# Reading a minibinder interface, swap by swap

The starting design is an 85-residue minibinder that rests its second and third helices against peptide-methionine (S)-S-oxide reductase from Apatococcus. All structures and binding effects here are computed, not measured.

Target sequence: MASNGNVPSNLETATFGMGCFWSPDATFSKVEGVVKTSVGYTGGSNPEPTYNSVCSNDGHTEAIKVVYDPSKVSYEQLLKTFITHHDPSRASGKAQYKSGIWTHDESQEAAARKVLQDYTDSHNGKQVATSVEPAGAWHDAEDYHQKYYVKETASTMI

Starting binder: GKEEVREAYLFYLELLEKAVKKKDMKSAIATALGLISVVEYYPYDEEIDRKISLLADRIFKFFFEKASKEEVLERIRELIKELRQ

A model of the two together, with the target as the first chain:
Amino acid sequence: MASNGNVPSNLETATFGMGCFWSPDATFSKVEGVVKTSVGYTGGSNPEPTYNSVCSNDGHTEAIKVVYDPSKVSYEQLLKTFITHHDPSRASGKAQYKSGIWTHDESQEAAARKVLQDYTDSHNGKQVATSVEPAGAWHDAEDYHQKYYVKETASTMI
Amino acid sequence: GKEEVREAYLFYLELLEKAVKKKDMKSAIATALGLISVVEYYPYDEEIDRKISLLADRIFKFFFEKASKEEVLERIRELIKELRQ
């Protein structure tokens, strides 16, 4: 499916839960090759989640959806960012803040499981709490949650 | 344990109240993120933890969406009272 006349920038999507989605939005938006980030809810069964329903433990996880140019940044590099910007071995008591990788194809699943195994191997067998599961329904968070890093940066400049 | 989490919540909520009173956005946002990181990793009480997550959202709305300062302070004070009991 072709994009016509463009540089062939086949954009890909990665989806991560790593705690409150305000921090990951800022972290991933700064990675060269990331084209767009959006925050949302996934992994639960509520068909119409809101921040309030997720706070009330409706089963969804706060997550970031990262659209990236694979010619500029690899999925493995995004996984490294994921692994190094939270503690994948510490289980959250709430689904809202679960550590998770929602994979969009078999290549992502294989890479995710390898990175988590490498973490365990390099940490004396320490078990990860991070789940790996196929990406399902995605629900954008409310507009006021999007682009938190832009709002924080503007405040810091003032 | 649970006593350390309760003390952390009280510490951060008292800082948050002061920051909101002064309209000190940087301190309020940093403190709210600190509170959320405790909720993420150290479950305390399901209802309190939920109220903490909702309060962080209200802090965001106070500074960026023009929500009521007085309503936010009331929520902080209610949580402080609840935790001291």
């Amino acid at each position: 499916m072709a994009s016509n006349g463009n540089v062939p920038s086949n954009l890909e999507t990665a989806t991560f839960g790593m705690g409150c989605f305000w921090s990951p939005d800022a972290t991933f938006s700064k990675v060269e090759g990331v084209v767009k980030t959006s925050v949302g809810y996934t992994g639960g069964s509520n068909p119409e989640p809101t921040y309030n329903s997720v706070c009330s433990n409706d089963g969804h996880t706060e997550a970031i959806k990262v659209v990236y140019d694979p010619s500029k940044v690899s999925y493995e590099q995004l996984l490294k960012t994921f692994i190094t910007h939270h503690d994948p071995s510490r289980a959250s008591g709430k689904a809202q803040y679960k550590s998770g990788i929602w994979t969009h194809d078999e290549s992502q699943e294989a890479a995710a499981r390898k990175v988590l195994q490498d973490y365990t191997d390099s940490h004396n067998g320490k078990q990860v709490a991070t789940s790996v599961e196929p990406a399902g329904a995605w629900h954008d968070a409310e507009d006021y949650h999007q682009k938190y890093y832009v709002k924080e940066t503007a405040s810091t400049m003032i | 344990g649970k006593e350390e989490v309760r003390e952390a919540y009280l510490f951060y909520l008292e800082l948050l109240e002061k920051a909101v009173k002064k309209k000190d956005m940087k301190s309020a946002i940093a403190t709210a993120l600190g509170l959320i990181s405790v909720v993420e990793y150290y479950p305390y009480d399901e209802e309190i933890d939920r109220k903490i997550s909702l309060l962080a959202d209200r802090i965001f709305k106070f500074f960026f969406e023009k929500a009521s300062k007085e309503e936010v302070l009331e929520r902080i004070r209610e949580l402080i009272k609840e935790l001291r009991q």

On binder helix 2, Leu33 lies against target Trp22, while Ile36 and Glu40 meet the target loops bearing Cys20 and Tyr97. On helix 3, Ser53 and Leu54 sit by target Cys55, and Asp57, Phe60, Lys61 and Glu65 gather around target Tyr144. Each step makes one swap in the parent, the best design so far.

## 1. Phe60 to Asp

Binder Phe60 nestles among target Trp22, Tyr144 and Tyr148. Swapping it for aspartate is predicted to diminish binding. The variant cannot be placed reliably, but a small charged group is probably a poor partner for these aromatic rings.

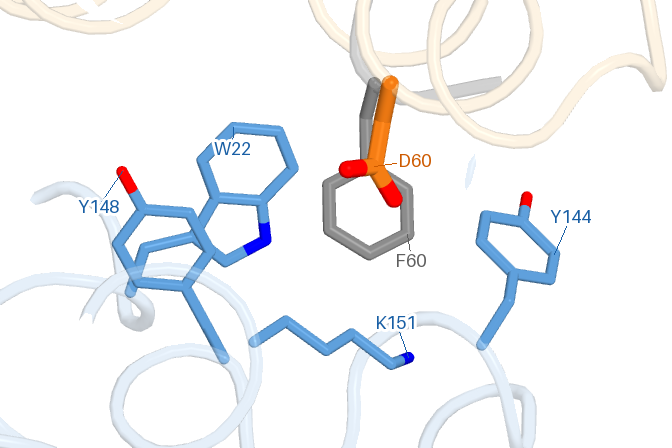
Phe60 to Asp, overlaid on the parent's pose near target Trp22, Tyr144 and Tyr148, with the old side chain gray, the new orange and the target's residues blue. Each close-up shows one of several predicted models, with close polar atoms joined by dashes; the text follows the consensus of the predictions, so the two can differ.

## 2. Asp57 to Gly

Binder Asp57 touches target Tyr51 and Tyr144 and hydrogen-bonds to Tyr144 and His145. With glycine, computed binding goes up, and this becomes the parent. Gly57 only grazes target Trp22, Tyr51 and Tyr144, while binder Phe64 gains contact with target Glu152. Stripping water from the carboxylate may have cost more than its hydrogen bonds repaid.

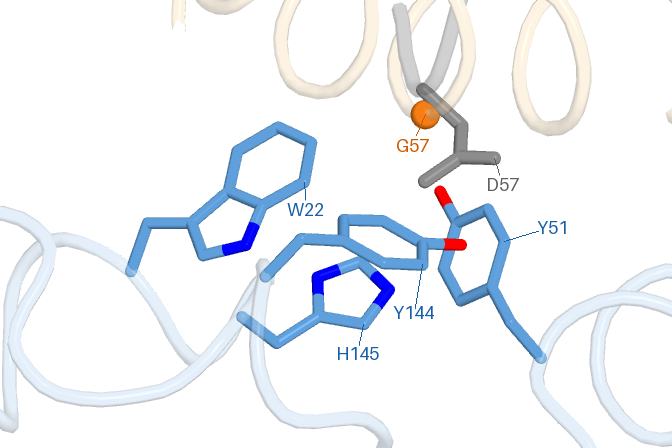
Asp57 to Gly, with target Trp22, Tyr51, Tyr144 and His145.

## 3. Ser53 to Met

Binder Ser53 rests on target Cys55, hydrogen-bonds to Tyr97 and makes a backbone hydrogen bond with Tyr51. Methionine sends computed binding sharply down, leaving no trustworthy pose. The site likely needs a small polar residue, and methionine is long and lacks a hydroxyl.

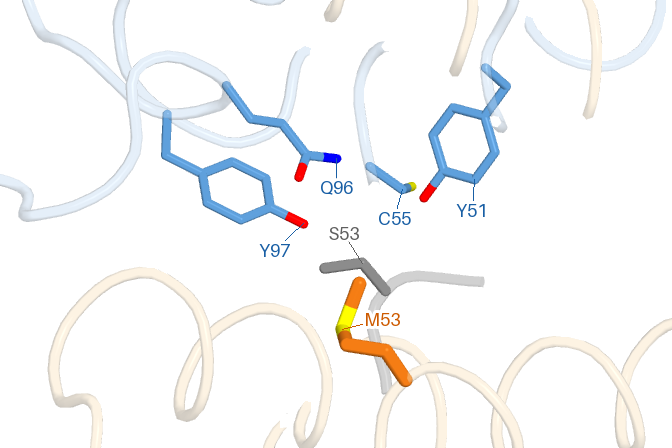
Ser53 to Met, overlaid on the parent's pose near target Tyr51, Cys55 and Tyr97.

## 4. Glu40 to Phe

Binder Glu40 lies against target Gly19 and Tyr97 and hydrogen-bonds to the backbone of Cys20. Phenylalanine is predicted to diminish binding greatly. The binder's placement becomes uncertain, perhaps because a rigid ring cannot fit where a flexible chain does.

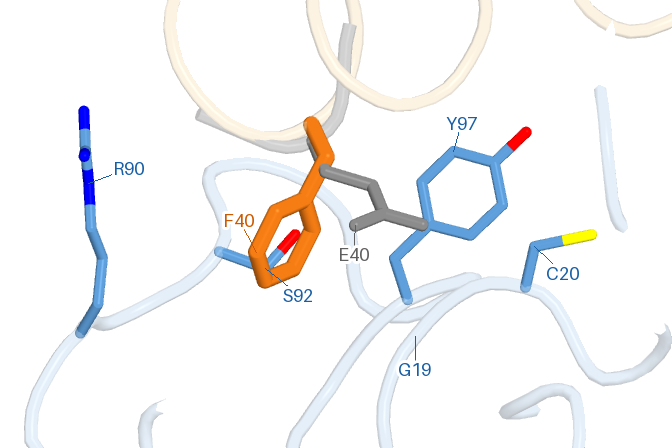
Glu40 to Phe, with target Gly19, Cys20 and Tyr97.

## 5. Leu54 to Ser

Binder Leu54 covers target Asn52 and Cys55. Computed binding goes down with serine. Ser54 hydrogen-bonds to Asn52 but no longer reaches Cys55, suggesting that the new bond is worth less than leucine's nonpolar packing.

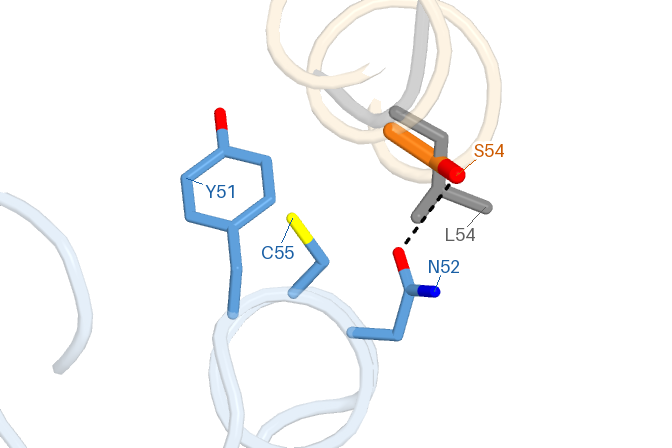
Leu54 to Ser, beside target Tyr51, Asn52 and Cys55.

## 6. Glu65 to Val

Binder Glu65 leans on target Tyr144. The swap to valine brings a large drop in computed binding, and no dependable pose emerges. Valine's short reach and weaker preference for helices could both contribute.

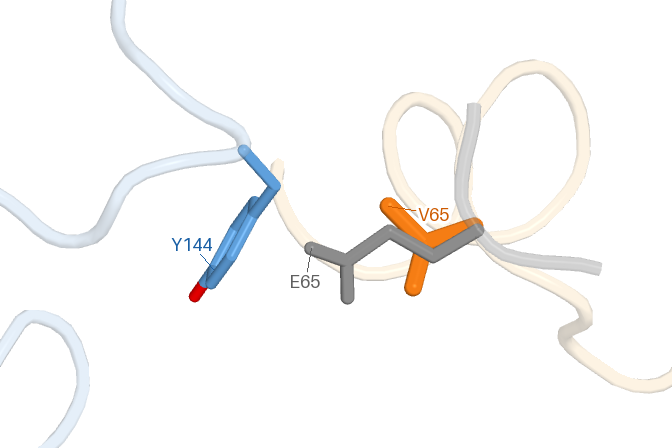
Glu65 to Val, beside target Tyr144.

## 7. Ile36 to Phe

In the parent, binder Ile36 fits among target Cys20, Trp22 and Tyr97. Computed binding goes down steeply with phenylalanine. The complex cannot be modelled with confidence; the larger ring plausibly overfills this space.

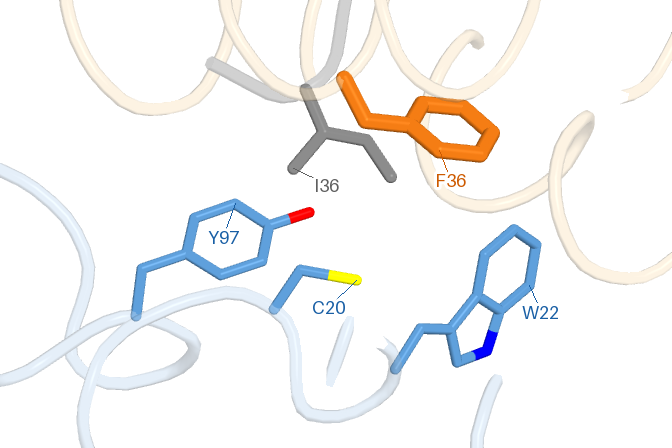
Ile36 to Phe, among target Cys20, Trp22 and Tyr97.

## 8. Lys26 to Ile

Binder Lys26 only brushes target Thr156. Isoleucine is predicted to diminish binding. It sits more fully against Thr156, but binder Met25 loses contact with target Glu152, so the local gain may come at a neighbour's expense.

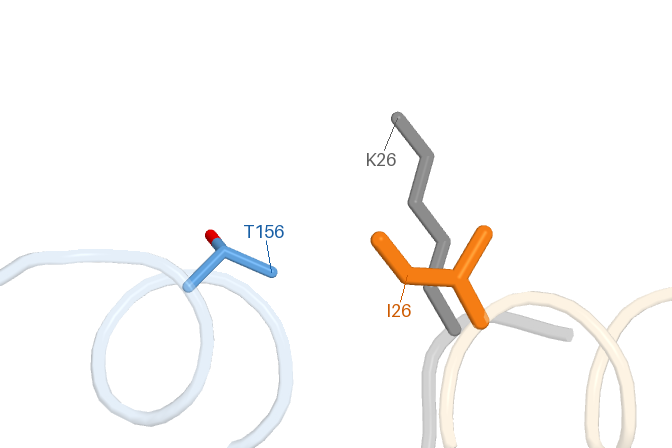
Lys26 to Ile, beside target Thr156.

## 9. Phe60 to Tyr

Binder Phe60 now contacts target Trp22 and Tyr148. With tyrosine, computed binding goes down and the pose is unclear. Tyrosine adds only a hydroxyl, which, taken with the aspartate result, suggests that this site disfavors polar groups.

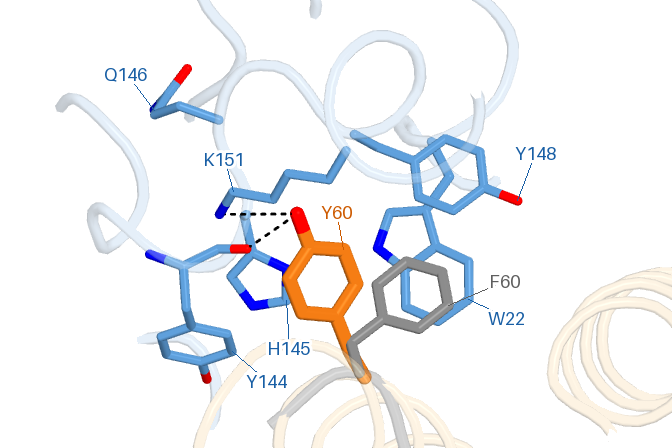
Phe60 to Tyr, with target Trp22, Tyr144, His145 and Tyr148.

## 10. Ile36 to Val

This swap trims one carbon from binder Ile36, which touches target Cys20, Trp22 and Tyr97. Computed binding is essentially unchanged, and the parent keeps isoleucine. Valine holds Cys20 and Tyr97 but gives up Trp22, a contact that seems dispensable from this position.

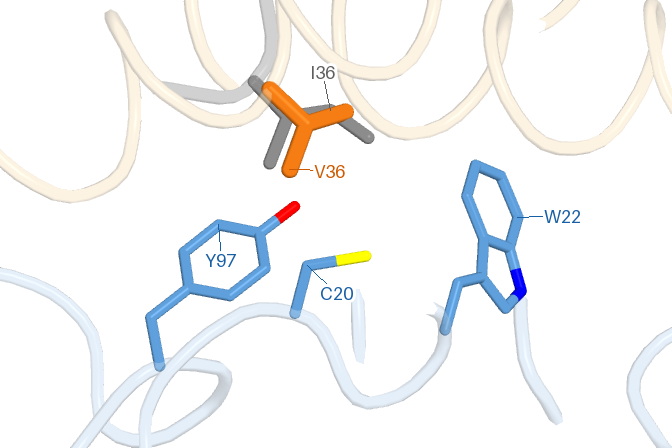
Ile36 to Val, among target Cys20, Trp22 and Tyr97.

## 11. Phe60 to Leu

Leucine replaces the ring of binder Phe60, which lies against target Trp22 and Tyr148. The swap is predicted to boost binding and is carried forward. Leu60 meets target Trp22, Tyr144 and His145. Binder Ile29 and Ala32 also gain contact with Trp22, and Ile29 with target Glu152. A smaller, still nonpolar residue may let helix 2 settle closer.

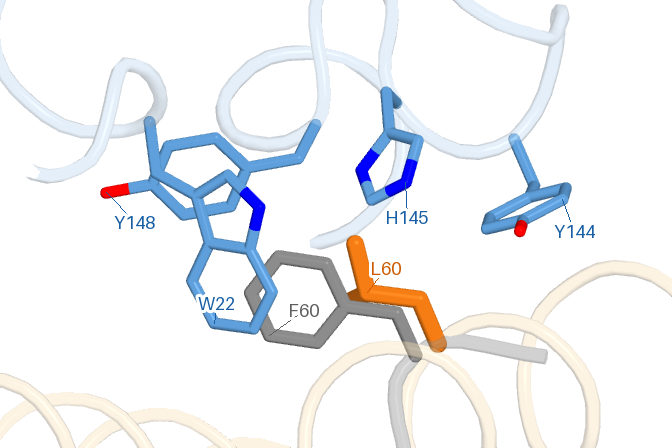
Phe60 to Leu, with target Trp22, Tyr144, His145 and Tyr148.

## 12. Leu33 to Met

Binder Leu33 rests on target Trp22. Computed binding goes up with methionine, which joins the parent. Met33 keeps Trp22 and adds target Tyr148, while binder Tyr41 gains a backbone hydrogen bond with target Arg90. The longer, flexible side chain probably helps by spanning both rings.

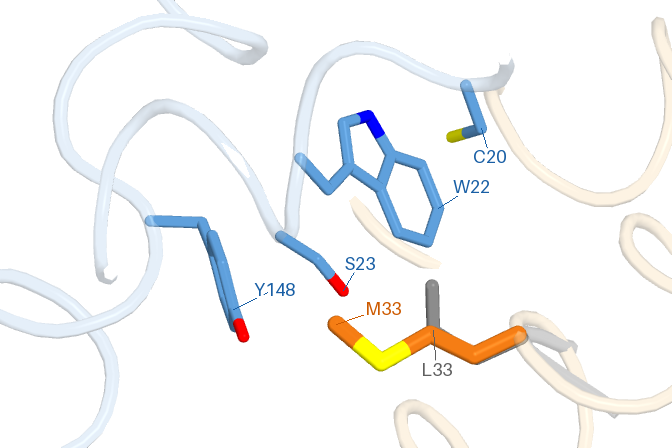
Leu33 to Met, near target Trp22 and Tyr148.

## 13. Phe63 to His

Binder Phe63 has no consistent contact with the target. Histidine is predicted to diminish binding severely. It makes no lasting contact either, yet binder Met25 loses target Glu152 and Ser155, and binder Ile29 loses Glu152. Phe63 may support the binder's own fold, holding helix 2 in position.

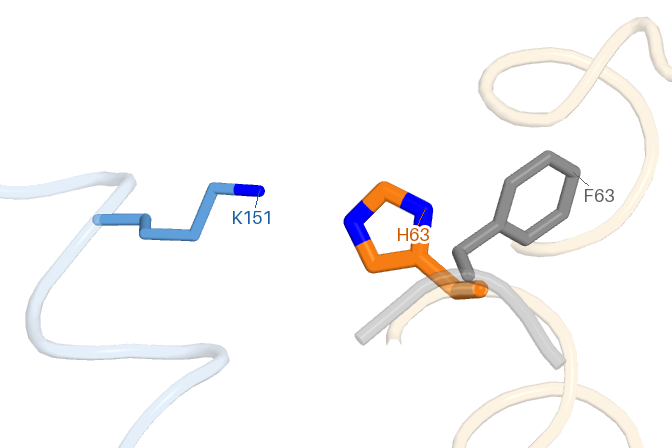
Phe63 to His, with target Lys151.

## 14. Glu40 to Met

Binder Glu40 still touches target Gly19 and Tyr97 and hydrogen-bonds to the Cys20 backbone. Methionine is predicted to boost binding, giving a new parent. Met40 keeps Gly19 and Tyr97, lacks the Cys20 bond and makes a backbone hydrogen bond with target Ser92.

Nearby, binder Val39 moves from target Tyr97 to Lys94. Binder Tyr41 gains target Ala91 but loses its bond to Arg90, which now hydrogen-bonds to binder Tyr42, and binder Leu60 leaves target His145. Methionine likely fits because it is slender and flexible, unlike phenylalanine, and has no charge to bury, unlike glutamate.

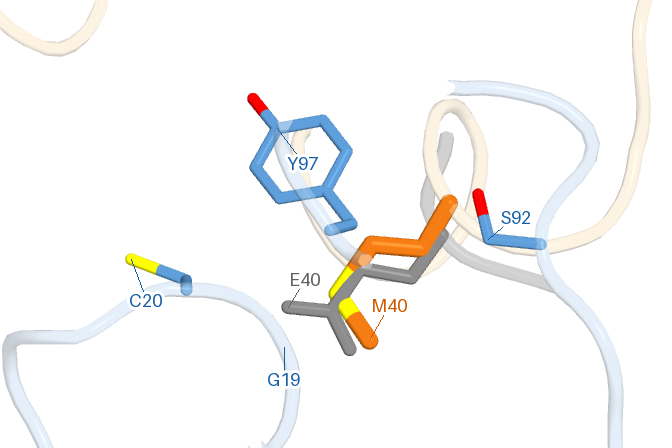
Glu40 to Met, with target Gly19, Cys20, Ser92 and Tyr97.

## 15. Lys61 to Ala

Binder Lys61 lies against target Tyr144. With alanine, computed binding goes down sharply. Ala61 keeps no regular target contact and the pose shifts, separating binder Met25, Ile29 and Ala56 from target Ser155, Glu152 and Trp22, respectively. Lysine's long chain may brace the whole binder against the tyrosine ring.

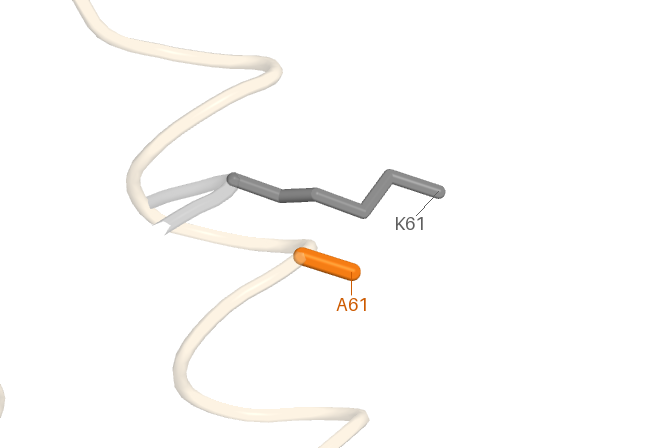
Lys61 to Ala, with the parent overlaid on the variant's pose.

## The final design and what the target wants

The best design comes from step 14 and carries Leu33 to Met, Glu40 to Met, Asp57 to Gly and Phe60 to Leu. Its predicted binding is far better than the starting design's, and its interface is modelled with confidence.

Final binder: GKEEVREAYLFYLELLEKAVKKKDMKSAIATAMGLISVVMYYPYDEEIDRKISLLAGRILKFFFEKASKEEVLERIRELIKELRQ

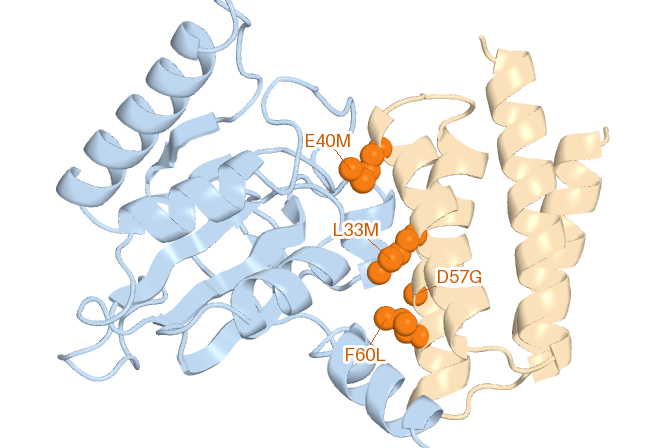
The final complex, with the target pale blue, the binder pale orange and the side chains that differ from the start as orange spheres.

The predictions favor nonpolar, non-aromatic side chains against the target's aromatic patch of Trp22, Tyr144 and Tyr148: methionine at binder position 33 and leucine at 60, with glycine preferred to aspartate at 57. Around target Tyr97, they favor isoleucine or valine at 36, flexible methionine at 40 and small, hydrogen-bonding serine at 53.

They also favor keeping binder Leu54 over target Cys55, binder Lys61 and Glu65 against target Tyr144, and the binder's Lys26 and Phe63, even though Phe63 makes no steady contact. They disfavor phenylalanine at 36 or 40, a long side chain at 53, polar groups at 60, and shorter side chains at 54, 61 or 65.